# Editing a minibinder against the SEC7 domain of secG

The starting design was a helical minibinder of 94 residues, set against the SEC7 domain of secG, an ankyrin repeat, PH and SEC7 domain containing protein from Dictyostelium discoideum. All structures and binding outcomes described here were predicted by computer, not measured.

Target: QLAAEKQKLLLIKAAIAQFNSHPKKGIEFIVANGVISEKNPKEVAHFLLTHSELSKQSIGEYIGEGDDFNLQVLHAFVDELNFFGLDFDVALRKYLLTFRLPGEAQKIDRMMEKFASQFYQHNPENKVFVNQDAVYVLAFSVIMLNTDAHNPNIKKKMTKAEFLRNNSGINSGDDLPPDFMENLYDKIVTN

Starting binder: VTLEEAFEIASKGTRESQAEAITLILEEVKRKAKEAGIIELDEKFIDALEYLQAAAEEYKKVDSEENRVAALEAFLFALANFRLWLKLFEERNS

Predicted complex (target, then binder):
């Protein structure tokens, strides 16, 4: 049994190296060598979430692809993360720490749409958001605020008042609660 | 080009075609409102579209990787915000 465990560890190391170089080939390698039993979106997503040596850039590129299988992997990936009972900013940070956003608008849009739908579905008793569209728009607003607040090359910082104004009406025509928005601003700017 | 087609270009086109499509959307929305006798469009709807136009132009002009991420994020927020206001506008006038 020790020899079989060592062989599996060697296969995983090879798979990680291939994935980091060429994500699709890495996934084909783990299927071909029995690291996962078959090409299954849930097993691929679990692999991506449980191996810290995988490149976050390669993960982002892979789950951001528009092909049907990659989309199913994205959905399984987000499903496994579990957002039940998490505050919005905590859930968004949990999601974005697992990969690097790809540099293409269409990929980012797809990935953020899935985040918003899953967060909303996992928090049906929330008293903040009337629908997932509000979550979707706020997620982009927070990503923008985070870069503005923490990029030393940005000279004029977005103020709390500007942040609230930028998000005016995103809750299906109404404002999100002001105390929620002010607290969110403070959390993003200080972290 | 229809409003729907221009929005599709703004969502999925190149940076250059995105900025042009958004400018066309602004002009077409104002023209159609005037022709239909709508004296005032919702100021927030127009603000969202003009904000998107400015963000798209900044994203088109960006020439360094350090500024590209910030410009892309601002563009994506502006686009997401405009999609919301377009949806609300369509629901109000359906």
């Amino acid at each position: 049994q020790l020899a079989a465990e060592k062989q599996k560890l060697l296969l995983i190391k090879a798979a990680i190296a291939q994935f980091n170089s060429h994500p699709k080939k890495g996934i084909e390698f783990i299927v071909a060598n029995g690291v996962i039993s078959e090409k299954n979106p849930k097993e691929v997503a679990h692999f991506l979430l449980t191996h810290s040596e995988l490149s976050k850039q390669s993960i982002g590129e892979y789950i951001g692809e528009g092909d049907d299988f990659n989309l199913q992997v994205l959905h399984a990936f987000v499903d496994e993360l579990n957002f039940f009972g998490l505050d919005f900013d905590v859930a968004l940070r949990k999601y974005l720490l697992t990969f690097r956003l790809p540099g293409e608008a269409q990929k980012i849009d797809r990935m953020m749409e899935k985040f918003a739908s899953q967060f909303y579905q996992h928090n049906p008793e929330n008293k903040v958001f009337v629908n997932q569209d509000a979550v979707y728009v706020l997620a982009f607003s927070v990503i923008m605020l985070n870069t503005d607040a923490h990029n030393p090359n940005i000279k004029k910082k977005m103020t709390k008042a500007e942040f609230l104004r930028n998000n005016s009406g995103i809750n299906s025509g109404d404002d999100l609660p002001p105390d929620f928005m002010e607290n969110l601003y403070d959390k993003i700017v200080t972290n | 080009v229809t409003l729907e087609e221009a929005f599709e270009i703004a969502s999925k086109g190149t940076r250059e075609s995105q900025a042009e499509a958004i400018t066309l959307i602004l002009e077409e929305v104002k023209r159609k409102a005037k022709e239909a006798g709508i004296i005032e469009l919702d100021e927030k709807f127009i603000d969202a579209l003009e904000y998107l136009q400015a963000a798209a132009e900044e994203y088109k002009k960006v020439d360094s990787e350090e500024n590209r991420v910030a410009a892309l994020e601002a563009f994506l927020f502006a686009l997401a915000n405009f999609r919301l206001w377009l949806k609300l506008f369509e629901e109000r006038n359906s």

Binder helix 4 made most of the interface. Its L72, L76, F77, A80 and L84 covered a largely nonpolar surface that included target A105, I108, Y136, V137, F140 and M144. Binder E73 hydrogen-bonded to target T147, while R83 and K87 formed salt bridges with target D109 and D133, respectively.

Each mutant was made from the best design so far, called the template, and compared with it. Residues cited with numbers of 100 or more are the target's, and the rest are the binder's.

## L to Y at position 84

With L to Y at position 84, the binder was predicted to bind less avidly. Leucine had rested against target V137 and I170. Tyrosine kept both and hydrogen-bonded to the backbone of I170 and S172, but binder R83 lost its links to D109 and Y136. Fitting the larger ring may have cost more than the new bonds repaid.

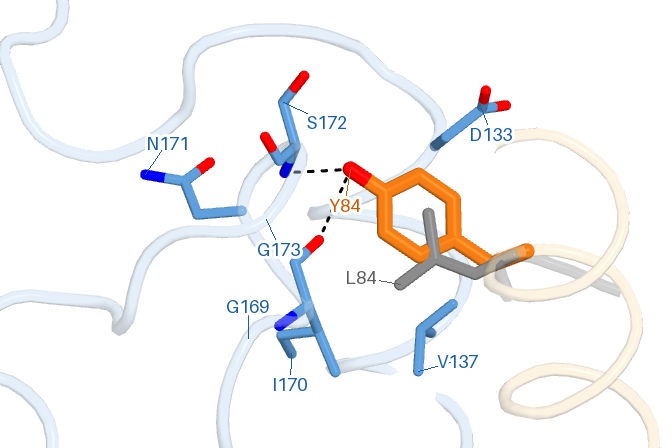
L to Y at position 84, with the old side chain gray, the new one orange and target residues, including V137, I170 and S172, blue. Only one of the repeated predictions is pictured each time, with dashes for its possible hydrogen bonds; the text counts only contacts that most of the models share.

## F to N at position 77

Swapping F to N at position 77 left predicted binding much like the template's. Asparagine stayed against target F140, S141 and M144, lost V137, and hydrogen-bonded to N166. That bond perhaps made up for the smaller nonpolar surface.

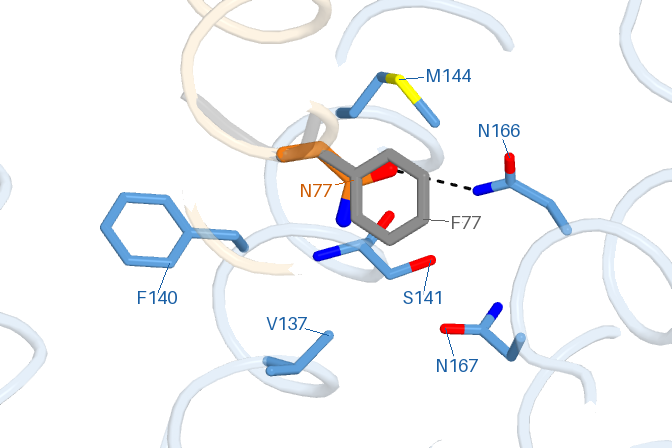
F to N at position 77, with target F140, S141, M144 and N166.

## R to Q at position 68

The computed effect of R to Q at position 68 was a slight improvement, and this mutant became the template. Arginine had only grazed target G103, and glutamine held no lasting contact. Any benefit was probably indirect: binder S11 gained a backbone hydrogen bond with target Q106, and E66 settled against N151 and N153.

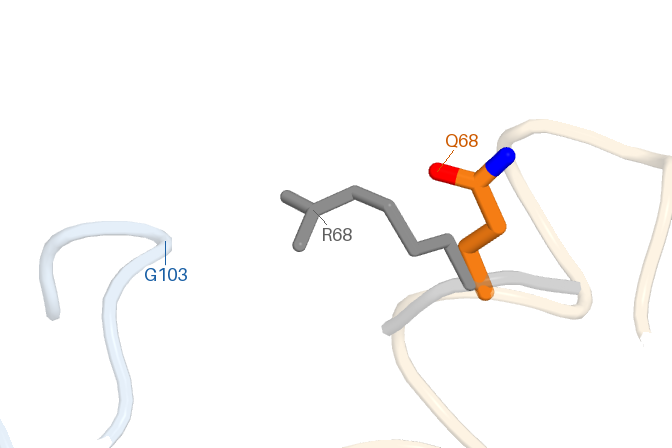
R to Q at position 68, with target G103.

## A to V at position 80 and R to N at position 83

Predicted binding strength with A to V at position 80 and R to N at position 83 was far lower than the template's, and the binder could not be placed reliably. A80 had sat against target Y136 and F140, and R83 had paired with D109. Crowding by branched valine, loss of the salt bridge, or both could have been responsible.

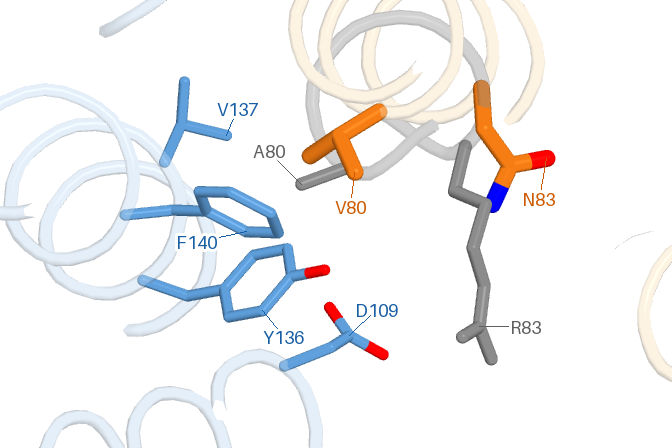
A to V at position 80 and R to N at position 83, with target D109, Y136 and F140.

## E to H at position 66 and K to R at position 87

With E to H at position 66 and K to R at position 87, the binder was expected to bind about as before. Histidine preserved the hydrogen bond to target N153, and arginine the salt bridge to D133, so each apparently did its predecessor's main job.

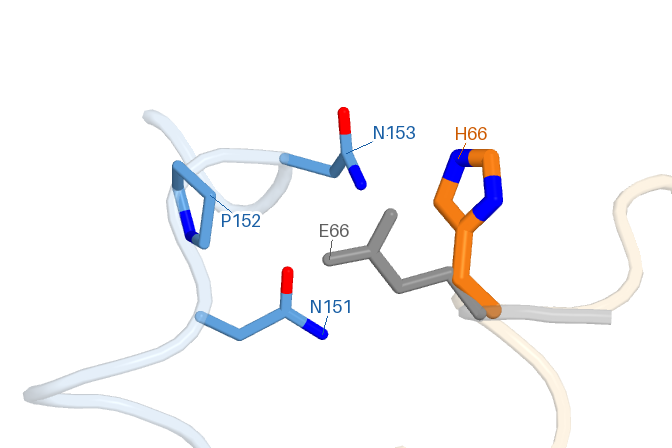
E to H at position 66, with target N151 and N153.

## E to W at position 73 and A to L at position 80

Swapping E to W at position 73 and A to L at position 80 gave a far weaker predicted binder, with no trustworthy placement on the target. E73 had lain against target I143 and M144 while bonding to T147, and A80 had faced Y136 and F140. Both edits added bulk at close contacts, and either might have pushed the helix away.

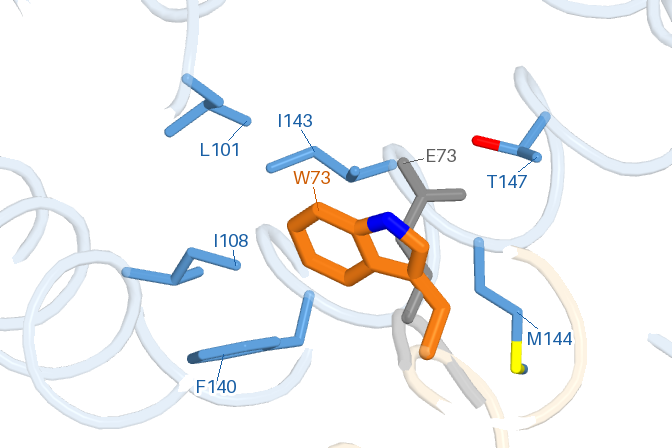
E to W at position 73, with target I143, M144 and T147.

## E to D at position 66

The modelled effect of E to D at position 66 was probably a reduction in binding. Glutamate had touched target N151 and hydrogen-bonded to N153, whereas aspartate scarcely reached either. The charge was unchanged, which suggested that the shorter acid was less well placed for this loop.

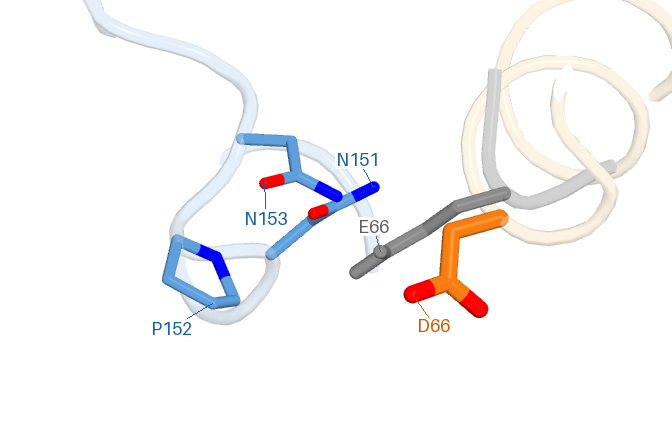
E to D at position 66, with target N151 and N153.

## E to Q at position 73

Predicted binding strength for E to Q at position 73 seemed level with the template's. Glutamine retained the contact with target I143 and the hydrogen bond to T147, though it lost M144. A threonine hydroxyl can bond to an amide or an acid, so the charge appeared dispensable.

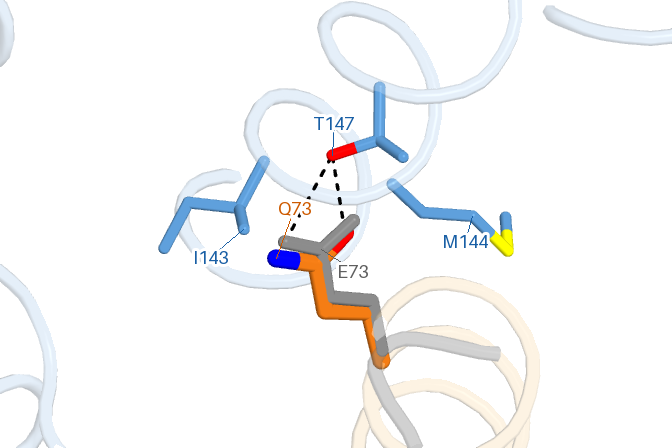
E to Q at position 73, with target I143, M144 and T147.

## A to M at position 80

With A to M at position 80, the binder was predicted to bind less avidly. Methionine kept alanine's contacts with target Y136 and F140 and reached D109, but binder S11, E66 and E73 each lost a contact. Together with the valine and leucine mutants, this lone edit suggested that the helix seated best with a small residue here.

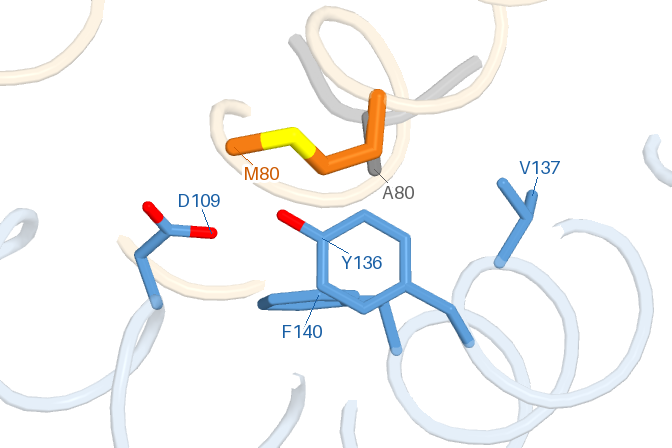
A to M at position 80, with target D109, Y136 and F140.

## F to W at position 77

Swapping F to W at position 77 produced about the same computed binding as the template. The larger ring still met target F140, S141, M144 and N166, though no longer V137. Having also accepted asparagine, this position looked tolerant of different sizes.

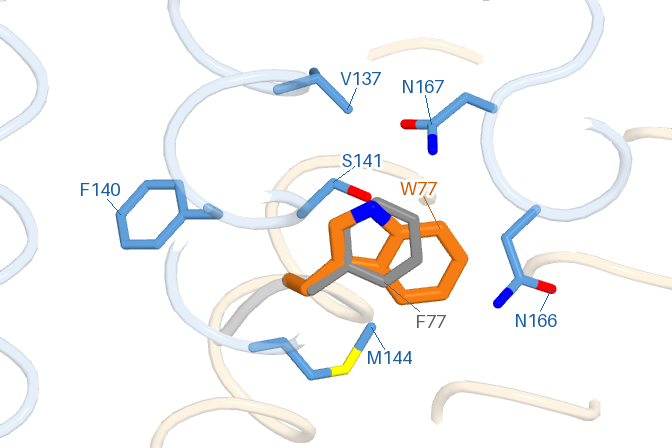
F to W at position 77, with target F140, S141, M144 and N166.

## E to Q at position 73 and N to L at position 81

The predicted effect of E to Q at position 73 with N to L at position 81 was a reduction in binding. Q73 kept the bond to target T147, and L81, like asparagine, only skimmed V137 and I170. Around target Q106, contacts shifted from binder S11 and K12 to F7 and E8. Glutamine alone had been neutral, which pointed to leucine or the combination, but the local contacts offered no clear reason.

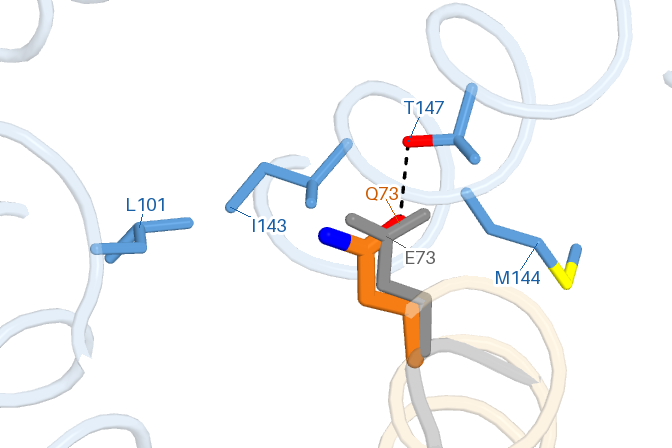
E to Q at position 73, with target L101, I143, M144 and T147.

## K to E at position 34 and L to R at position 79

Modelled binding strength with K to E at position 34 and L to R at position 79 was slightly higher, and both edits entered the template. Position 34, on helix 2, had no stable target contact before or after. L79 had also lacked one, but arginine formed a salt bridge with target D109, while binder R83 gained one with E113. Better pairing with this acidic patch was a plausible cause, although the edits were not separated.

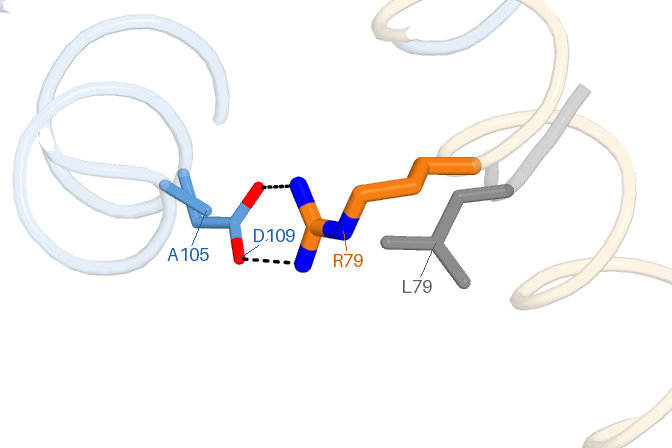
L to R at position 79, with target A105 and D109.

## E to Q at position 73, alongside E34 and R79

With E to Q at position 73, the updated binder was expected to bind much as before. Glutamine again preserved the bond to target T147, this time adding contact with M144. Gains around target Q106 may have balanced binder R83's lost links to E113 and Y136. The template kept E73.

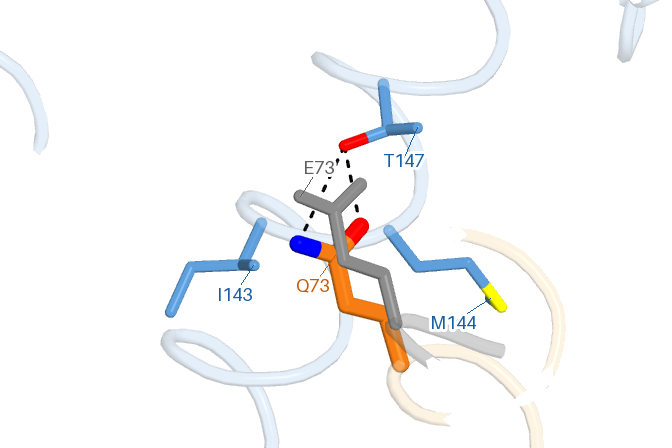
E to Q at position 73, with target I143, M144 and T147.

## N to L at position 81

Swapping N to L at position 81 gave a stronger predicted binder, which became the template. Where asparagine had only brushed target V137, leucine now rested against it, a suitable nonpolar match. On binder helix 3, L41 reached target G173 and K44 formed a salt bridge with D175, though some other contacts were lost. The same leucine had fared worse alongside Q73, before E34 and R79 were present, so its value seemed to depend on context.

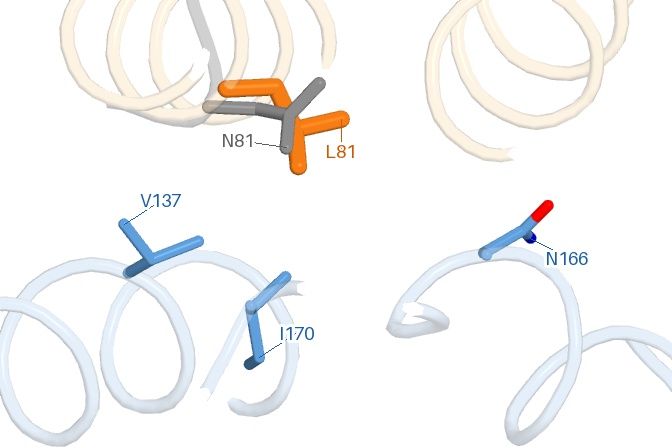
N to L at position 81, with target V137, N166 and I170.

## Q to Y at position 18 and E to Q at position 73

The computed effect of Q to Y at position 18 with E to Q at position 73 was an improvement, and both were carried forward. Q18, on helix 2, had made no lasting contact, and tyrosine only grazed target G103. Q73 reproduced glutamate's contacts. Meanwhile binder F7 came against target A105, Q106 and D109, suggesting an indirect gain. Q73 alone had been neutral earlier, but Y18 was never tested alone, so the credit remained uncertain.

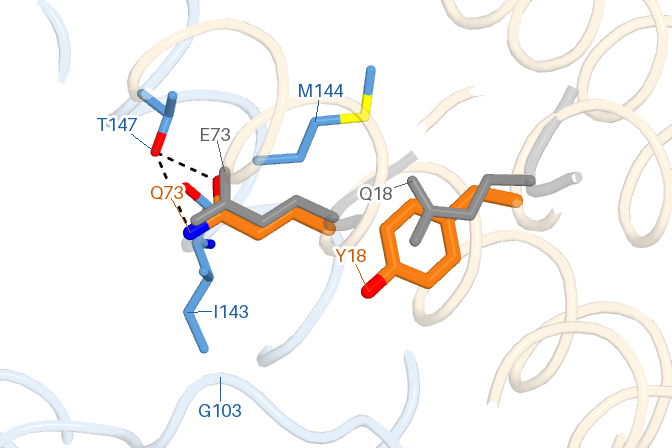
Q to Y at position 18 and E to Q at position 73, with target G103, I143, M144 and T147.

## L to M at position 72 and L to H at position 88

Predicted binding strength with L to M at position 72 and L to H at position 88 seemed level with the template's. Methionine lost target G103 but maintained the nonpolar contacts with A105 and I108. Histidine lay against S172 as leucine had, so little changed at either site.

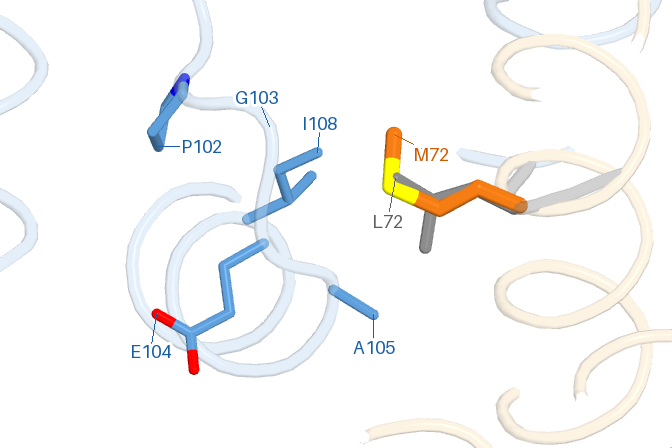
L to M at position 72, with target G103, A105 and I108.

## A to S at position 55 and R to L at position 79

With A to S at position 55 and R to L at position 79, the binder was predicted to bind less avidly. Position 55, on helix 3, made only glancing contact with target M144 either way. Leucine gave up R79's salt bridge to D109, and although binder R83 took over that partner, K44 lost D175. This supported a role for R79, without excluding a cost from serine.

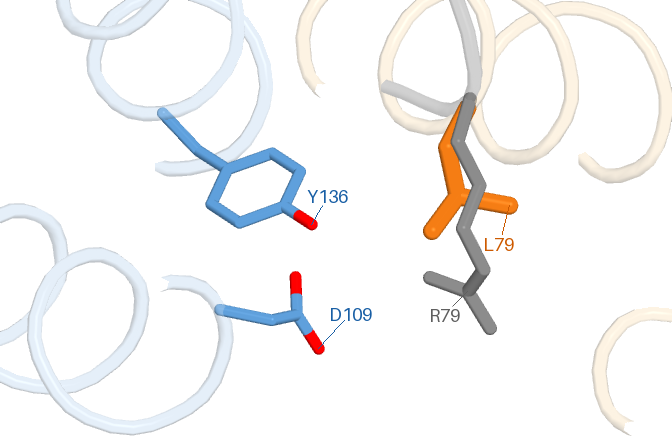
R to L at position 79, with target D109 and Y136.

## L to R at position 88

Swapping L to R at position 88 left modelled binding about the same. Leucine had simply touched target S172, whereas arginine hydrogen-bonded to it and reached G173. Binder E66, however, lost its bond to N153. New polar bonds may have gained little here because they replaced bonds to water.

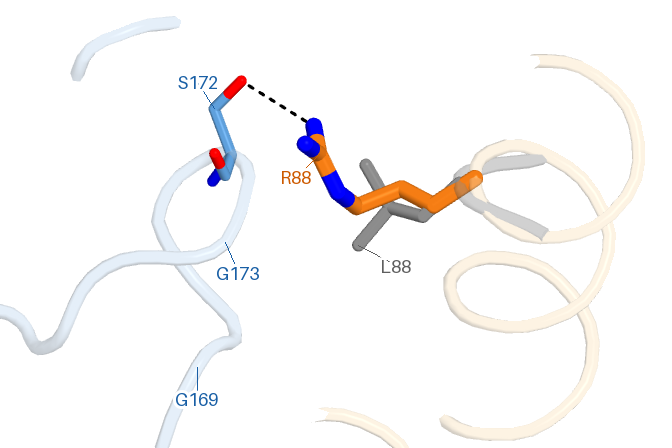
L to R at position 88, with target S172 and G173.

## E to T at position 66 and L to H at position 88

The predicted effect of E to T at position 66 with L to H at position 88 was neutral. Threonine hydrogen-bonded to target N151 in place of N153 and touched I154, while histidine again kept the S172 contact. Unlike aspartate, this short residue found a bond to the loop, which may explain why it was tolerated.

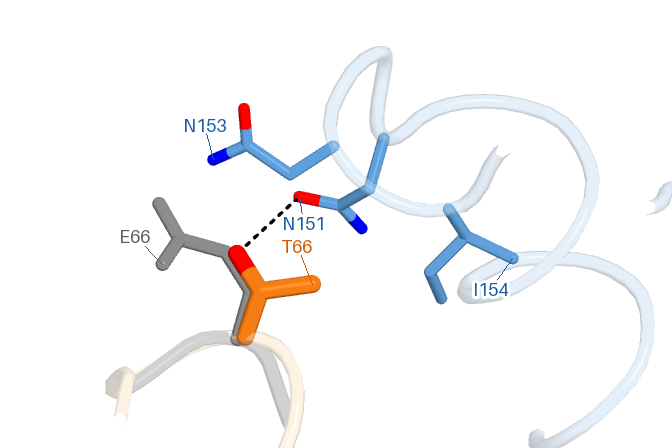
E to T at position 66, with target N151, N153 and I154.

## The final design

The best design was the template established by Q to Y at position 18 and E to Q at position 73. It also carried K to E at position 34, R to Q at position 68, L to R at position 79 and N to L at position 81. It was predicted to bind far better than the start, with a confidently modelled interface.

Final binder: VTLEEAFEIASKGTRESYAEAITLILEEVKRKAEEAGIIELDEKFIDALEYLQAAAEEYKKVDSEENQVAALQAFLFARALFRLWLKLFEERNS

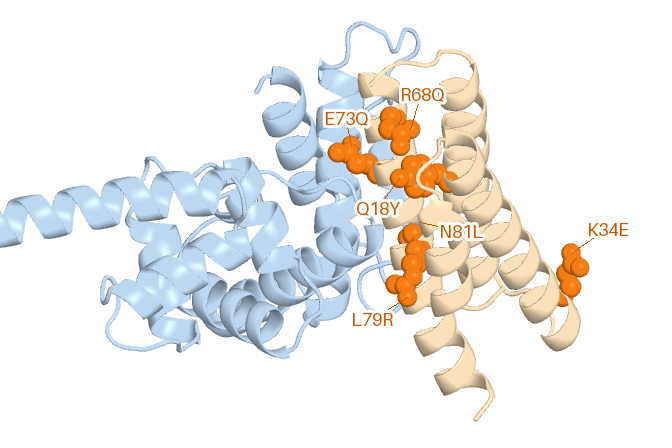
The final complex, with the target pale blue, the binder pale orange and side chains that differ from the start as orange spheres.

## What this target wants from a binder

The predictions favored a nonpolar face on binder helix 4, with L72 and L76 against target A105 and I108, and F77, A80, L81 and L84 over the surface around V137 and F140. Binder F7 and helix 3 extended this interface. Position 80 did best as alanine, whereas 77 accepted asparagine or tryptophan and 88 accepted histidine or arginine. Leucine at 81 helped only in the later background.

Around that core, they favored positive side chains at 79, 83 and 87, facing target D109, E113 and D133. Glutamine or glutamate at 73 could bond to T147, and position 66 suited residues that bonded to N151 or N153. They argued against bulk at 80, tyrosine at 84 and probably aspartate at 66, and, on the evidence of paired edits, against removing arginine from 79 or 83.